Designing a Minibinder for Pyrroloquinoline Quinone Biosynthesis Protein D

The target is pyrroloquinoline quinone biosynthesis protein D from Sphingomonadales, or possibly one domain of it. The site spans several strands, their connecting loops and the neighboring helices.

Target sequence: MTDALRKLDDTYSETAIDDEIVLMSLRSGDFFSLQGTARSIWLLIDGSRTRANIVAALAAEYGVEPGAIAPDLDAFVAELQGVGVLAGG

Starting binder, 63 residues: PPPPFATIRRIPPDGSSPDRRFPGRPLRPPKDFYEEARRNGLDPRREMKRYFDAVVAAARAAQ

In silico complex, binder last:
Amino acid sequence: MTDALRKLDDTYSETAIDDEIVLMSLRSGDFFSLQGTARSIWLLIDGSRTRANIVAALAAEYGVEPGAIAPDLDAFVAELQGVGVLAGG
Amino acid sequence: PPPPFATIRRIPPDGSSPDRRFPGRPLRPPKDFYEEARRNGLDPRREMKRYFDAVVAAARAAQ
Repeated sequence: MTDALRKLDDTYSETAIDDEIVLMSLRSGDFFSLQGTARSIWLLIDGSRTRANIVAALAAEYGVEPGAIAPDLDAFVAELQGVGVLAGG
Repeated sequence: PPPPFATIRRIPPDGSSPDRRFPGRPLRPPKDFYEEARRNGLDPRREMKRYFDAVVAAARAAQ
């Protein structure tokens, strides 16, 4: 529970357009698009899921070993932390 | 084989993207936006959110 990924809801705004989620940083005004797996990961971050929970869910969905997913998820989490919308950066 | 599962994609502020949802509009507020908001006694984050809402509304209306 304490390891759950956490969105910093007061740092961004988001909207769904077609099959994408568009985010804007409230600190920089930069816009970002989340499509496909990026969108799926973003939606899975609901305050209750850890990194490991999301790795397992994606691995099961794609039919691969968790170790094949983990580095990609870690890099994506770091991107979200780097732009300031996810805690822990 | 390449494992391209996820990345965030920054929407270019200069309109070079073929993203029709934001046709030809600047996707980024002016660089002095924060200074102006604070000088007027406004919360910069709230003003940035109002800007986002306006950009989204314009994009939806253009569809």

All structures and binding effects here are computed, not measured. Each mutant is compared with the parent sequence, the best design up to that point.

The first mutant changes binder Phe52 to Ile, in the second helix. The starting design cannot be placed reliably on the target, so the old residue's partners are unknown. Computed binding goes down. The mutant's position is also uncertain, leaving no contacts to explain the result.

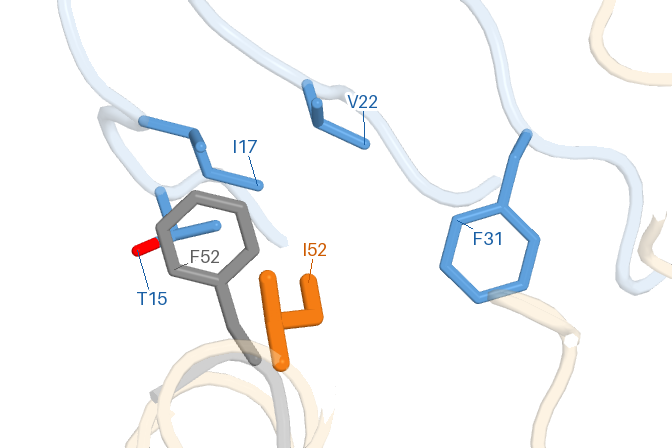
Phe52 to Ile near target Thr15, Ile17, Val22 and Phe31, with the old side chain gray, the new one orange and target residues blue. Each close-up shows one of several predicted models, with close polar atoms joined by dashes; some don't hold up in repeat predictions, and the text doesn't count them.

Next comes Pro23 to Ser, at a binder loop position whose contacts are likewise unknown. The substitution is predicted to strengthen binding and enters the parent sequence. The complex now has a defined arrangement, although Ser23 makes no consistent contact with the target. Releasing proline's backbone constraint may help indirectly.

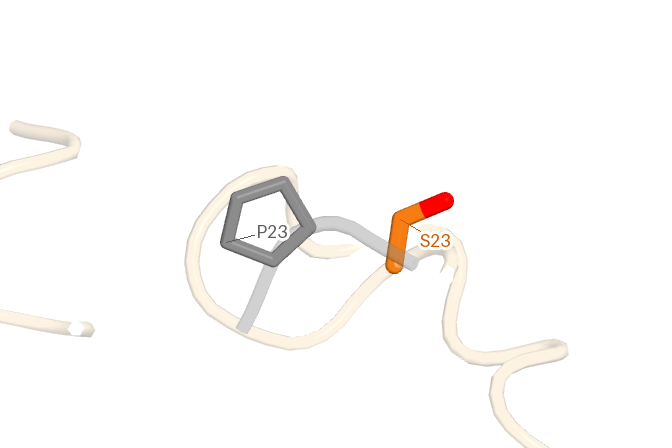
Pro23 to Ser, with no target residue close enough to draw.

One mutant combines Arg10 to Leu, Leu27 to His, Met48 to Gln and Gln63 to Leu. Arg10 forms a salt bridge with target Asp30 and lies against Phe32, while Leu27 meets target Phe31. Met48 rests on target Met24 and Leu26, and Gln63 grazes target Ile17 and Asp18. Predicted affinity is lower, and the docking becomes uncertain. Lost charge pairing or nonpolar contact could be responsible, but the substitutions cannot be judged separately.

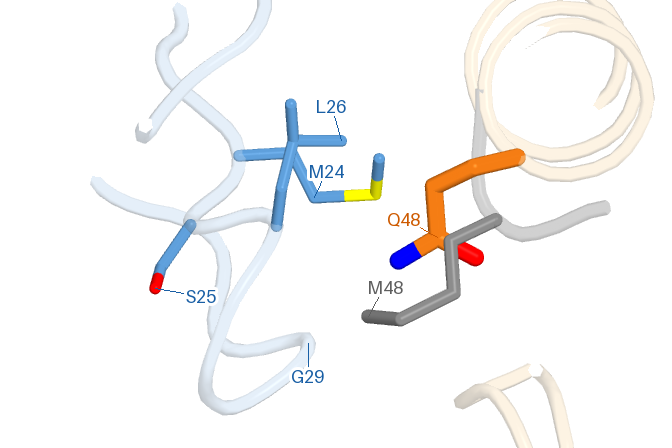
Met48 to Gln beside target Met24, Ser25, Leu26 and Gly29.

Binder Phe22 to Met alters a loop residue that only brushes target Val22. This is expected to hurt. Met22 finds no lasting partner. Elsewhere, binder Arg21 gains a salt bridge with target Asp18, and binder Arg45 loses a hydrogen bond to the backbone of target Asp10, so the cost may be indirect.

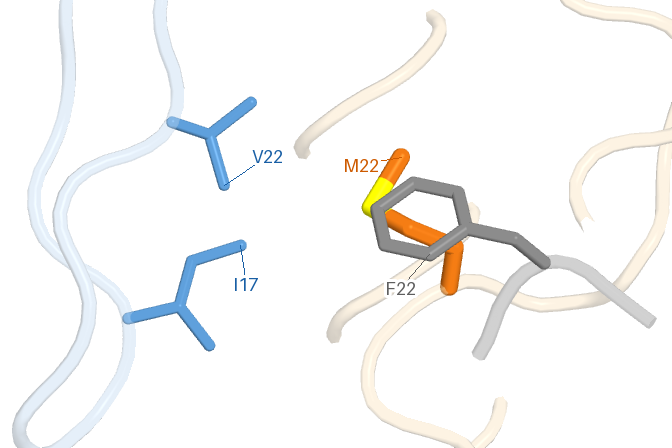
Phe22 to Met near target Ile17 and Val22.

Another mutant joins Phe5 to Met, Ile11 to Gly, Tyr34 to Leu and Phe52 to Arg. Phe5 touches target Asp72, and Tyr34 hydrogen bonds to the backbone of target Leu26. Ile11 pairs its backbone with target Phe31 and leans on Phe31 and Phe32. Phe52 covers target Ser13, Glu14, Thr15, Val22, Met24 and Phe31. Computed binding falls sharply, with no dependable binding mode. Stripping nonpolar side chains from the strands is a plausible cause, though none is isolated here.

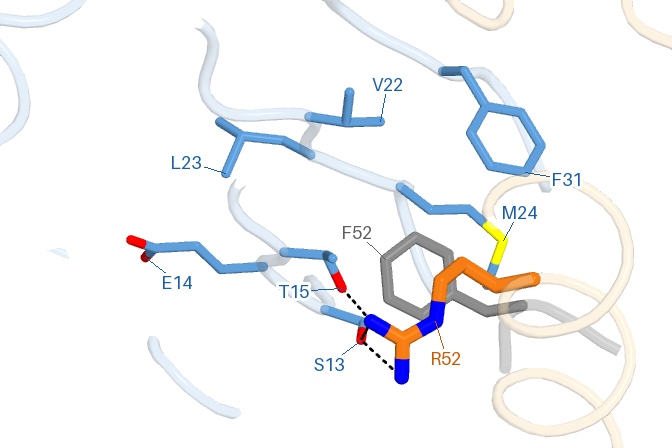
Phe52 to Arg among target Ser13, Glu14, Thr15, Val22, Met24 and Phe31.

Binder Phe52 to Ser replaces the ring over that same patch, with no other change. By the model, the mutant is less likely to bind, and its placement is unresolved. Serine is probably too small and polar to cover the surface.

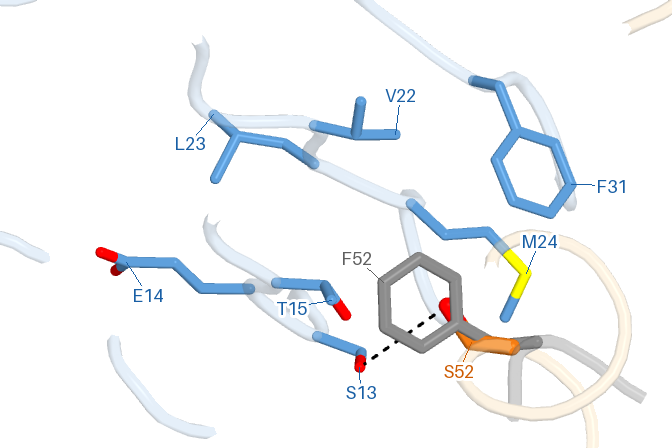
Phe52 to Ser facing target Thr15, Val22, Met24 and Phe31.

Binder Arg9 to Phe changes a residue that lies against target Ser33 and shares a backbone hydrogen bond with it. Predicted binding weakens, and no clear arrangement emerges. Phenylalanine could make the same backbone bond, so the ring may simply suit this polar spot poorly.

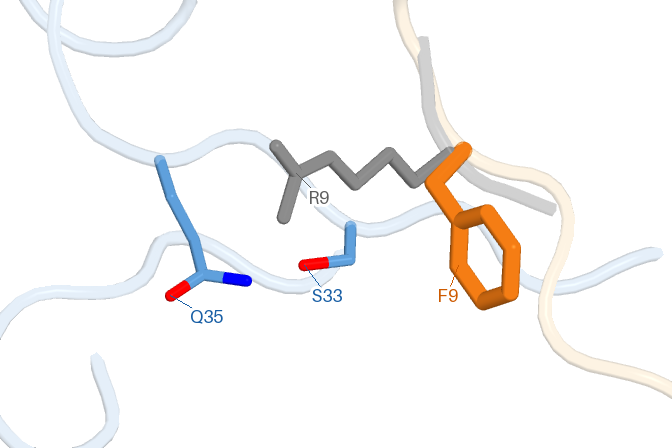
Arg9 to Phe beside target Ser33 and Gln35.

Binder Ile11 to Asn acts at the residue adjoining target Phe31 and Phe32. Predicted affinity is much lower, and the binder has no settled position. A polar amide is presumably a poor partner for aromatic rings, and asparagine favors an extended backbone less than isoleucine does.

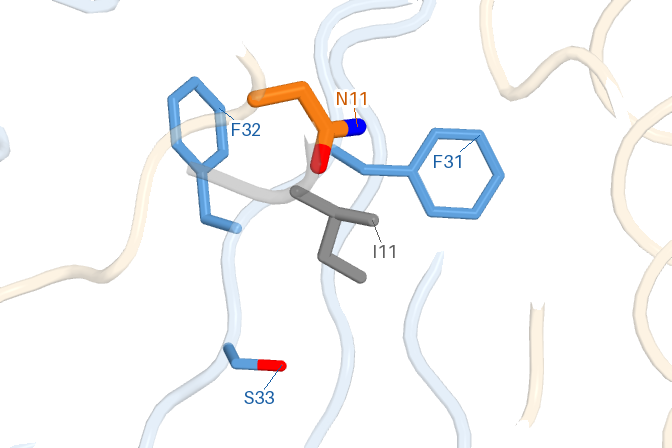
Ile11 to Asn beside target Phe31, Phe32 and Ser33.

Binder Ile8 to Leu moves a branch in a side chain that contacts target Phe32 and Leu34, while its backbone hydrogen bonds to target Glu79. Computed binding goes up, and Leu8 is carried forward. It keeps those contacts and also nestles against target Phe76, Glu79, Leu80 and Val83, although binder Thr7 loses a hydrogen bond to Glu79. Branching farther from the backbone seems to fit this largely nonpolar pocket between strand and helix better.

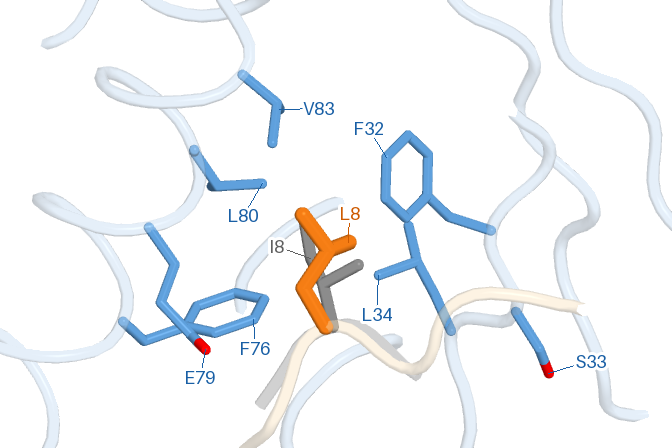
Ile8 to Leu among target Phe32, Leu34, Phe76, Glu79, Leu80 and Val83.

Binder Phe22 to Arg puts a charge on a residue now resting against target Val22. It is predicted to weaken binding greatly, and the docking is uncertain. The lost nonpolar contact may matter in this version of the loop.

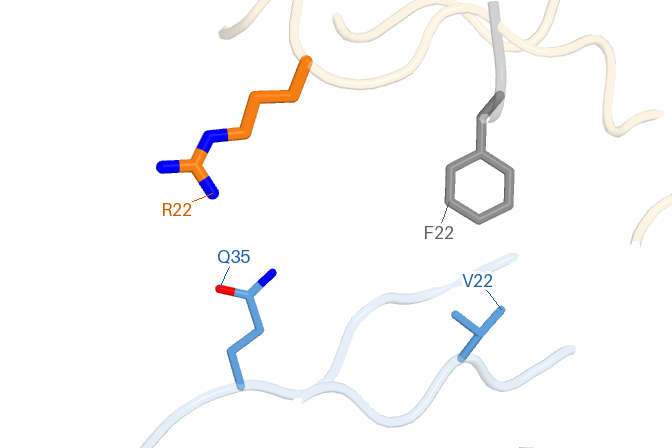
Phe22 to Arg, overlaid on the earlier complex near target Val22 and Gln35.

Phe22 to Arg then appears together with Phe5 to Met, Thr7 to Arg and Pro26 to Leu. In the parent sequence, Phe22 meets target Val22 and Phe5 meets target Asp72. Thr7 skims target Ser33, Ala38, Phe76 and Glu79, and Pro26 has no regular partner. The combination is expected to help, and all four are kept.

Met5 and Arg7 touch the target only lightly, and Arg22 holds no contact, but Leu26 settles against target Val22 and Phe31. Binder Pro3 reaches target Thr37, and binder Arg28 hydrogen bonds to the backbone of target Ser28. Binder Leu27 and Val55 leave target Phe31. The new leucine may supply the nonpolar cover that Phe22 gave, which would explain why arginine is now tolerated, but no single substitution can be credited.

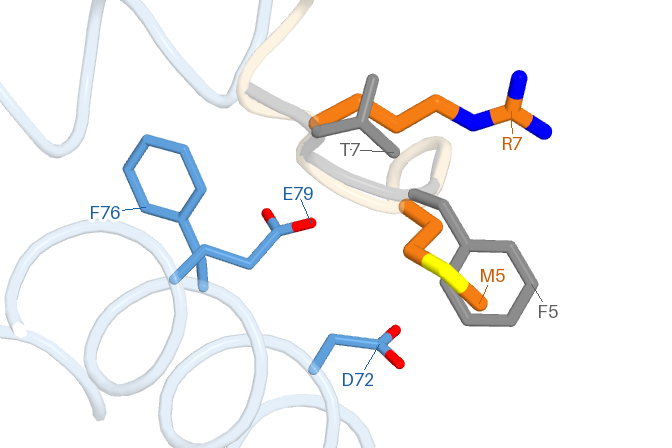
Thr7 to Arg and Phe5 to Met near target Asp72, Phe76 and Glu79.

Binder Phe52 to Ile recurs in this background, where the ring lies across target Ser13, Glu14, Thr15, Met24 and Phe31. Computed binding drops steeply, and the model cannot place the mutant reliably. Hydrophobicity alone appears insufficient, since the patch seems to need a broad, flat side chain.

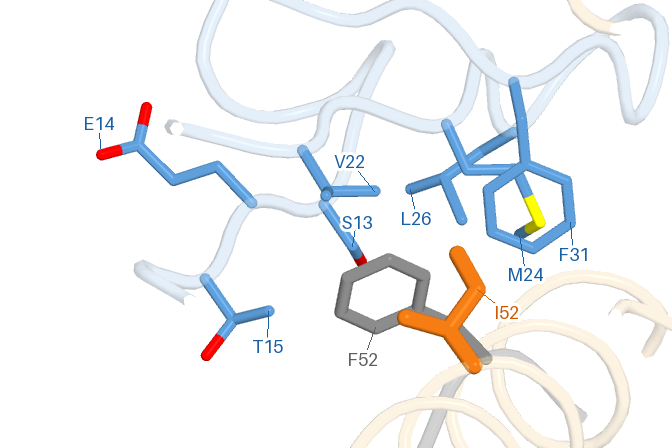
Phe52 to Ile, overlaid on the earlier complex near target Ser13, Thr15, Met24 and Phe31.

Binder Arg21 to Gln removes a charge in glancing contact with target Asp18. Predicted affinity is essentially unchanged, and the parent sequence stands. Gln21 has no consistent partner, which suggests a peripheral position. Elsewhere, binder Arg7 gains a salt bridge with target Glu79, while binder Arg45 loses one with target Asp10.

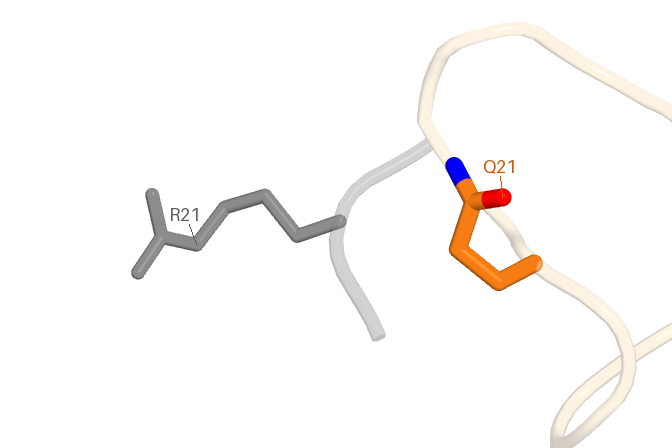
Arg21 to Gln, with no target residue close enough to draw.

Binder Ile11 to Lys changes a side chain now touching target Phe31, Phe32 and Ser33. The mutant is far less likely to bind, by the model, and its orientation is undefined. As with asparagine, a polar group probably cannot replace compact nonpolar contact here.

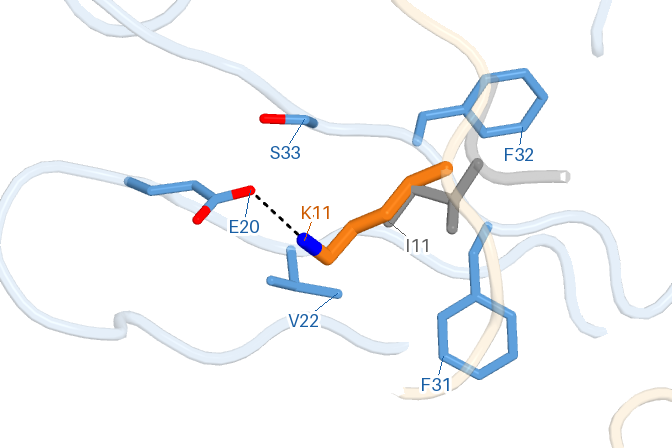
Ile11 to Lys near target Glu20, Val22, Phe31, Phe32 and Ser33.

A further mutant carries Arg7 to Pro, Arg20 to Phe, Arg45 to Gln and Phe52 to Glu. Arg7 lightly touches the surface around target Leu34 and Glu79. Arg20 forms a salt bridge with target Glu20, and Arg45 forms one with target Asp10 while touching Leu26. Phe52 occupies its strand patch. Computed binding goes far down, with no trustworthy docking. Losing the ring and shifting the charge toward negative against an acidic target could both contribute.

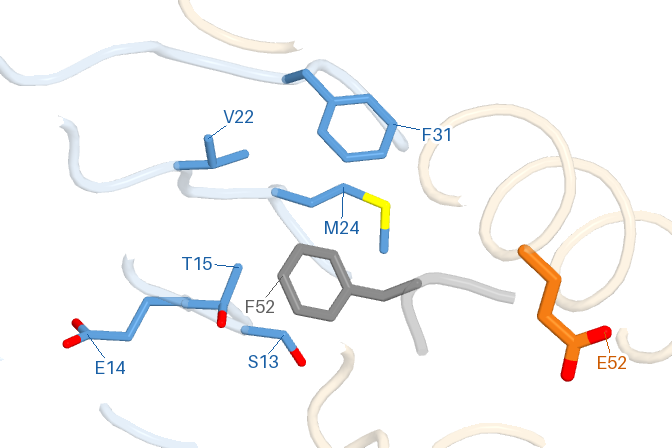
Phe52 to Glu, overlaid on the earlier complex near target Ser13, Glu14, Met24 and Phe31.

Binder Lys49 to Arg alters a second-helix residue that lies against target Leu26. Predicted affinity is higher, and Arg49 joins the parent sequence. It retains that contact and hydrogen bonds to target Ser13 and to the backbones of target Asp9 and Tyr12. The guanidinium group likely bridges acceptors that lysine's single amino group cannot span.

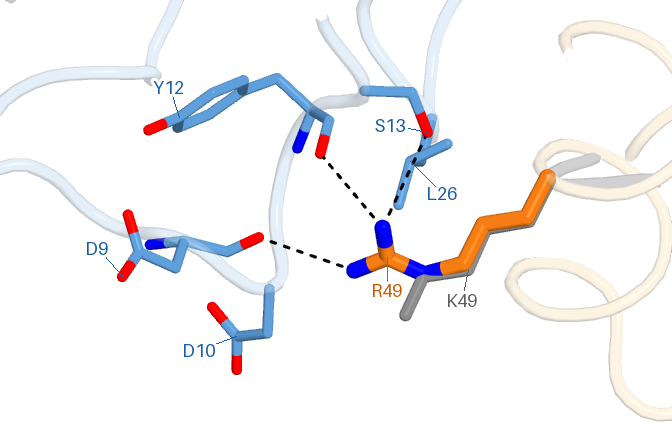
Lys49 to Arg beside target Asp9, Tyr12, Ser13 and Leu26.

Binder Arg60 to Pro replaces a helical residue that hydrogen bonds to target Thr15 and the backbone of target Ala16. The change is expected to hurt. Pro60 keeps no stable contact, although binder Arg22 now touches target Ile17. Proline cannot donate these bonds and may also distort the helix.

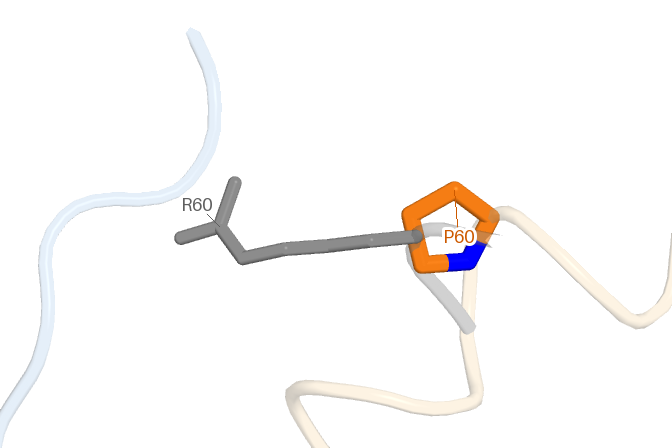
Arg60 to Pro, with no target residue close enough to draw.

The best design carries Phe5 to Met, Thr7 to Arg, Ile8 to Leu, Phe22 to Arg, Pro23 to Ser, Pro26 to Leu and Lys49 to Arg. Its predicted binding is far stronger than that of the start, and its interface is modelled with confidence.

Final binder: PPPPMARLRRIPPDGSSPDRRRSGRLLRPPKDFYEEARRNGLDPRREMRRYFDAVVAAARAAQ

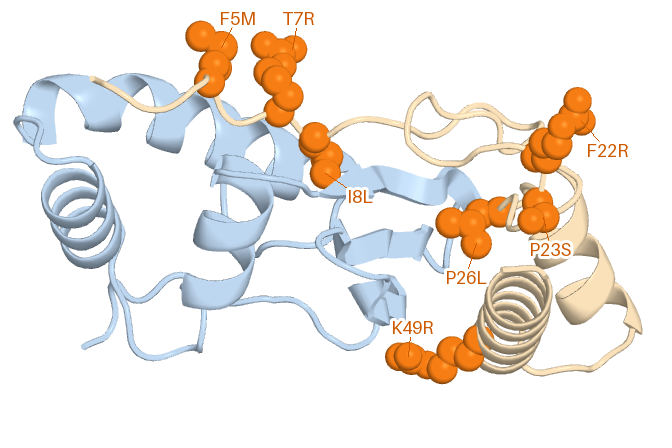
The final complex, with the target pale blue, the binder pale orange and side chains that differ from the start as orange spheres.

The predictions favor an extended binder segment whose backbone pairs with target Phe31 and Ser33. Along it, binder position 8 prefers leucine for the pocket around target Phe32, Leu34, Leu80 and Val83, position 9 prefers arginine to phenylalanine, and position 11 wants a nonpolar side chain such as isoleucine. On the strands, the aromatic ring of binder Phe52 appears central, with binder Leu26 and Met48 covering neighboring nonpolar surface. Around this core, the model favors arginines at binder positions 49 and 60 to donate hydrogen bonds to the target's side chains and backbone. It disfavors smaller or polar replacements for Phe52, polar residues at 11, proline at 60, and replacing Phe22 without accompanying changes.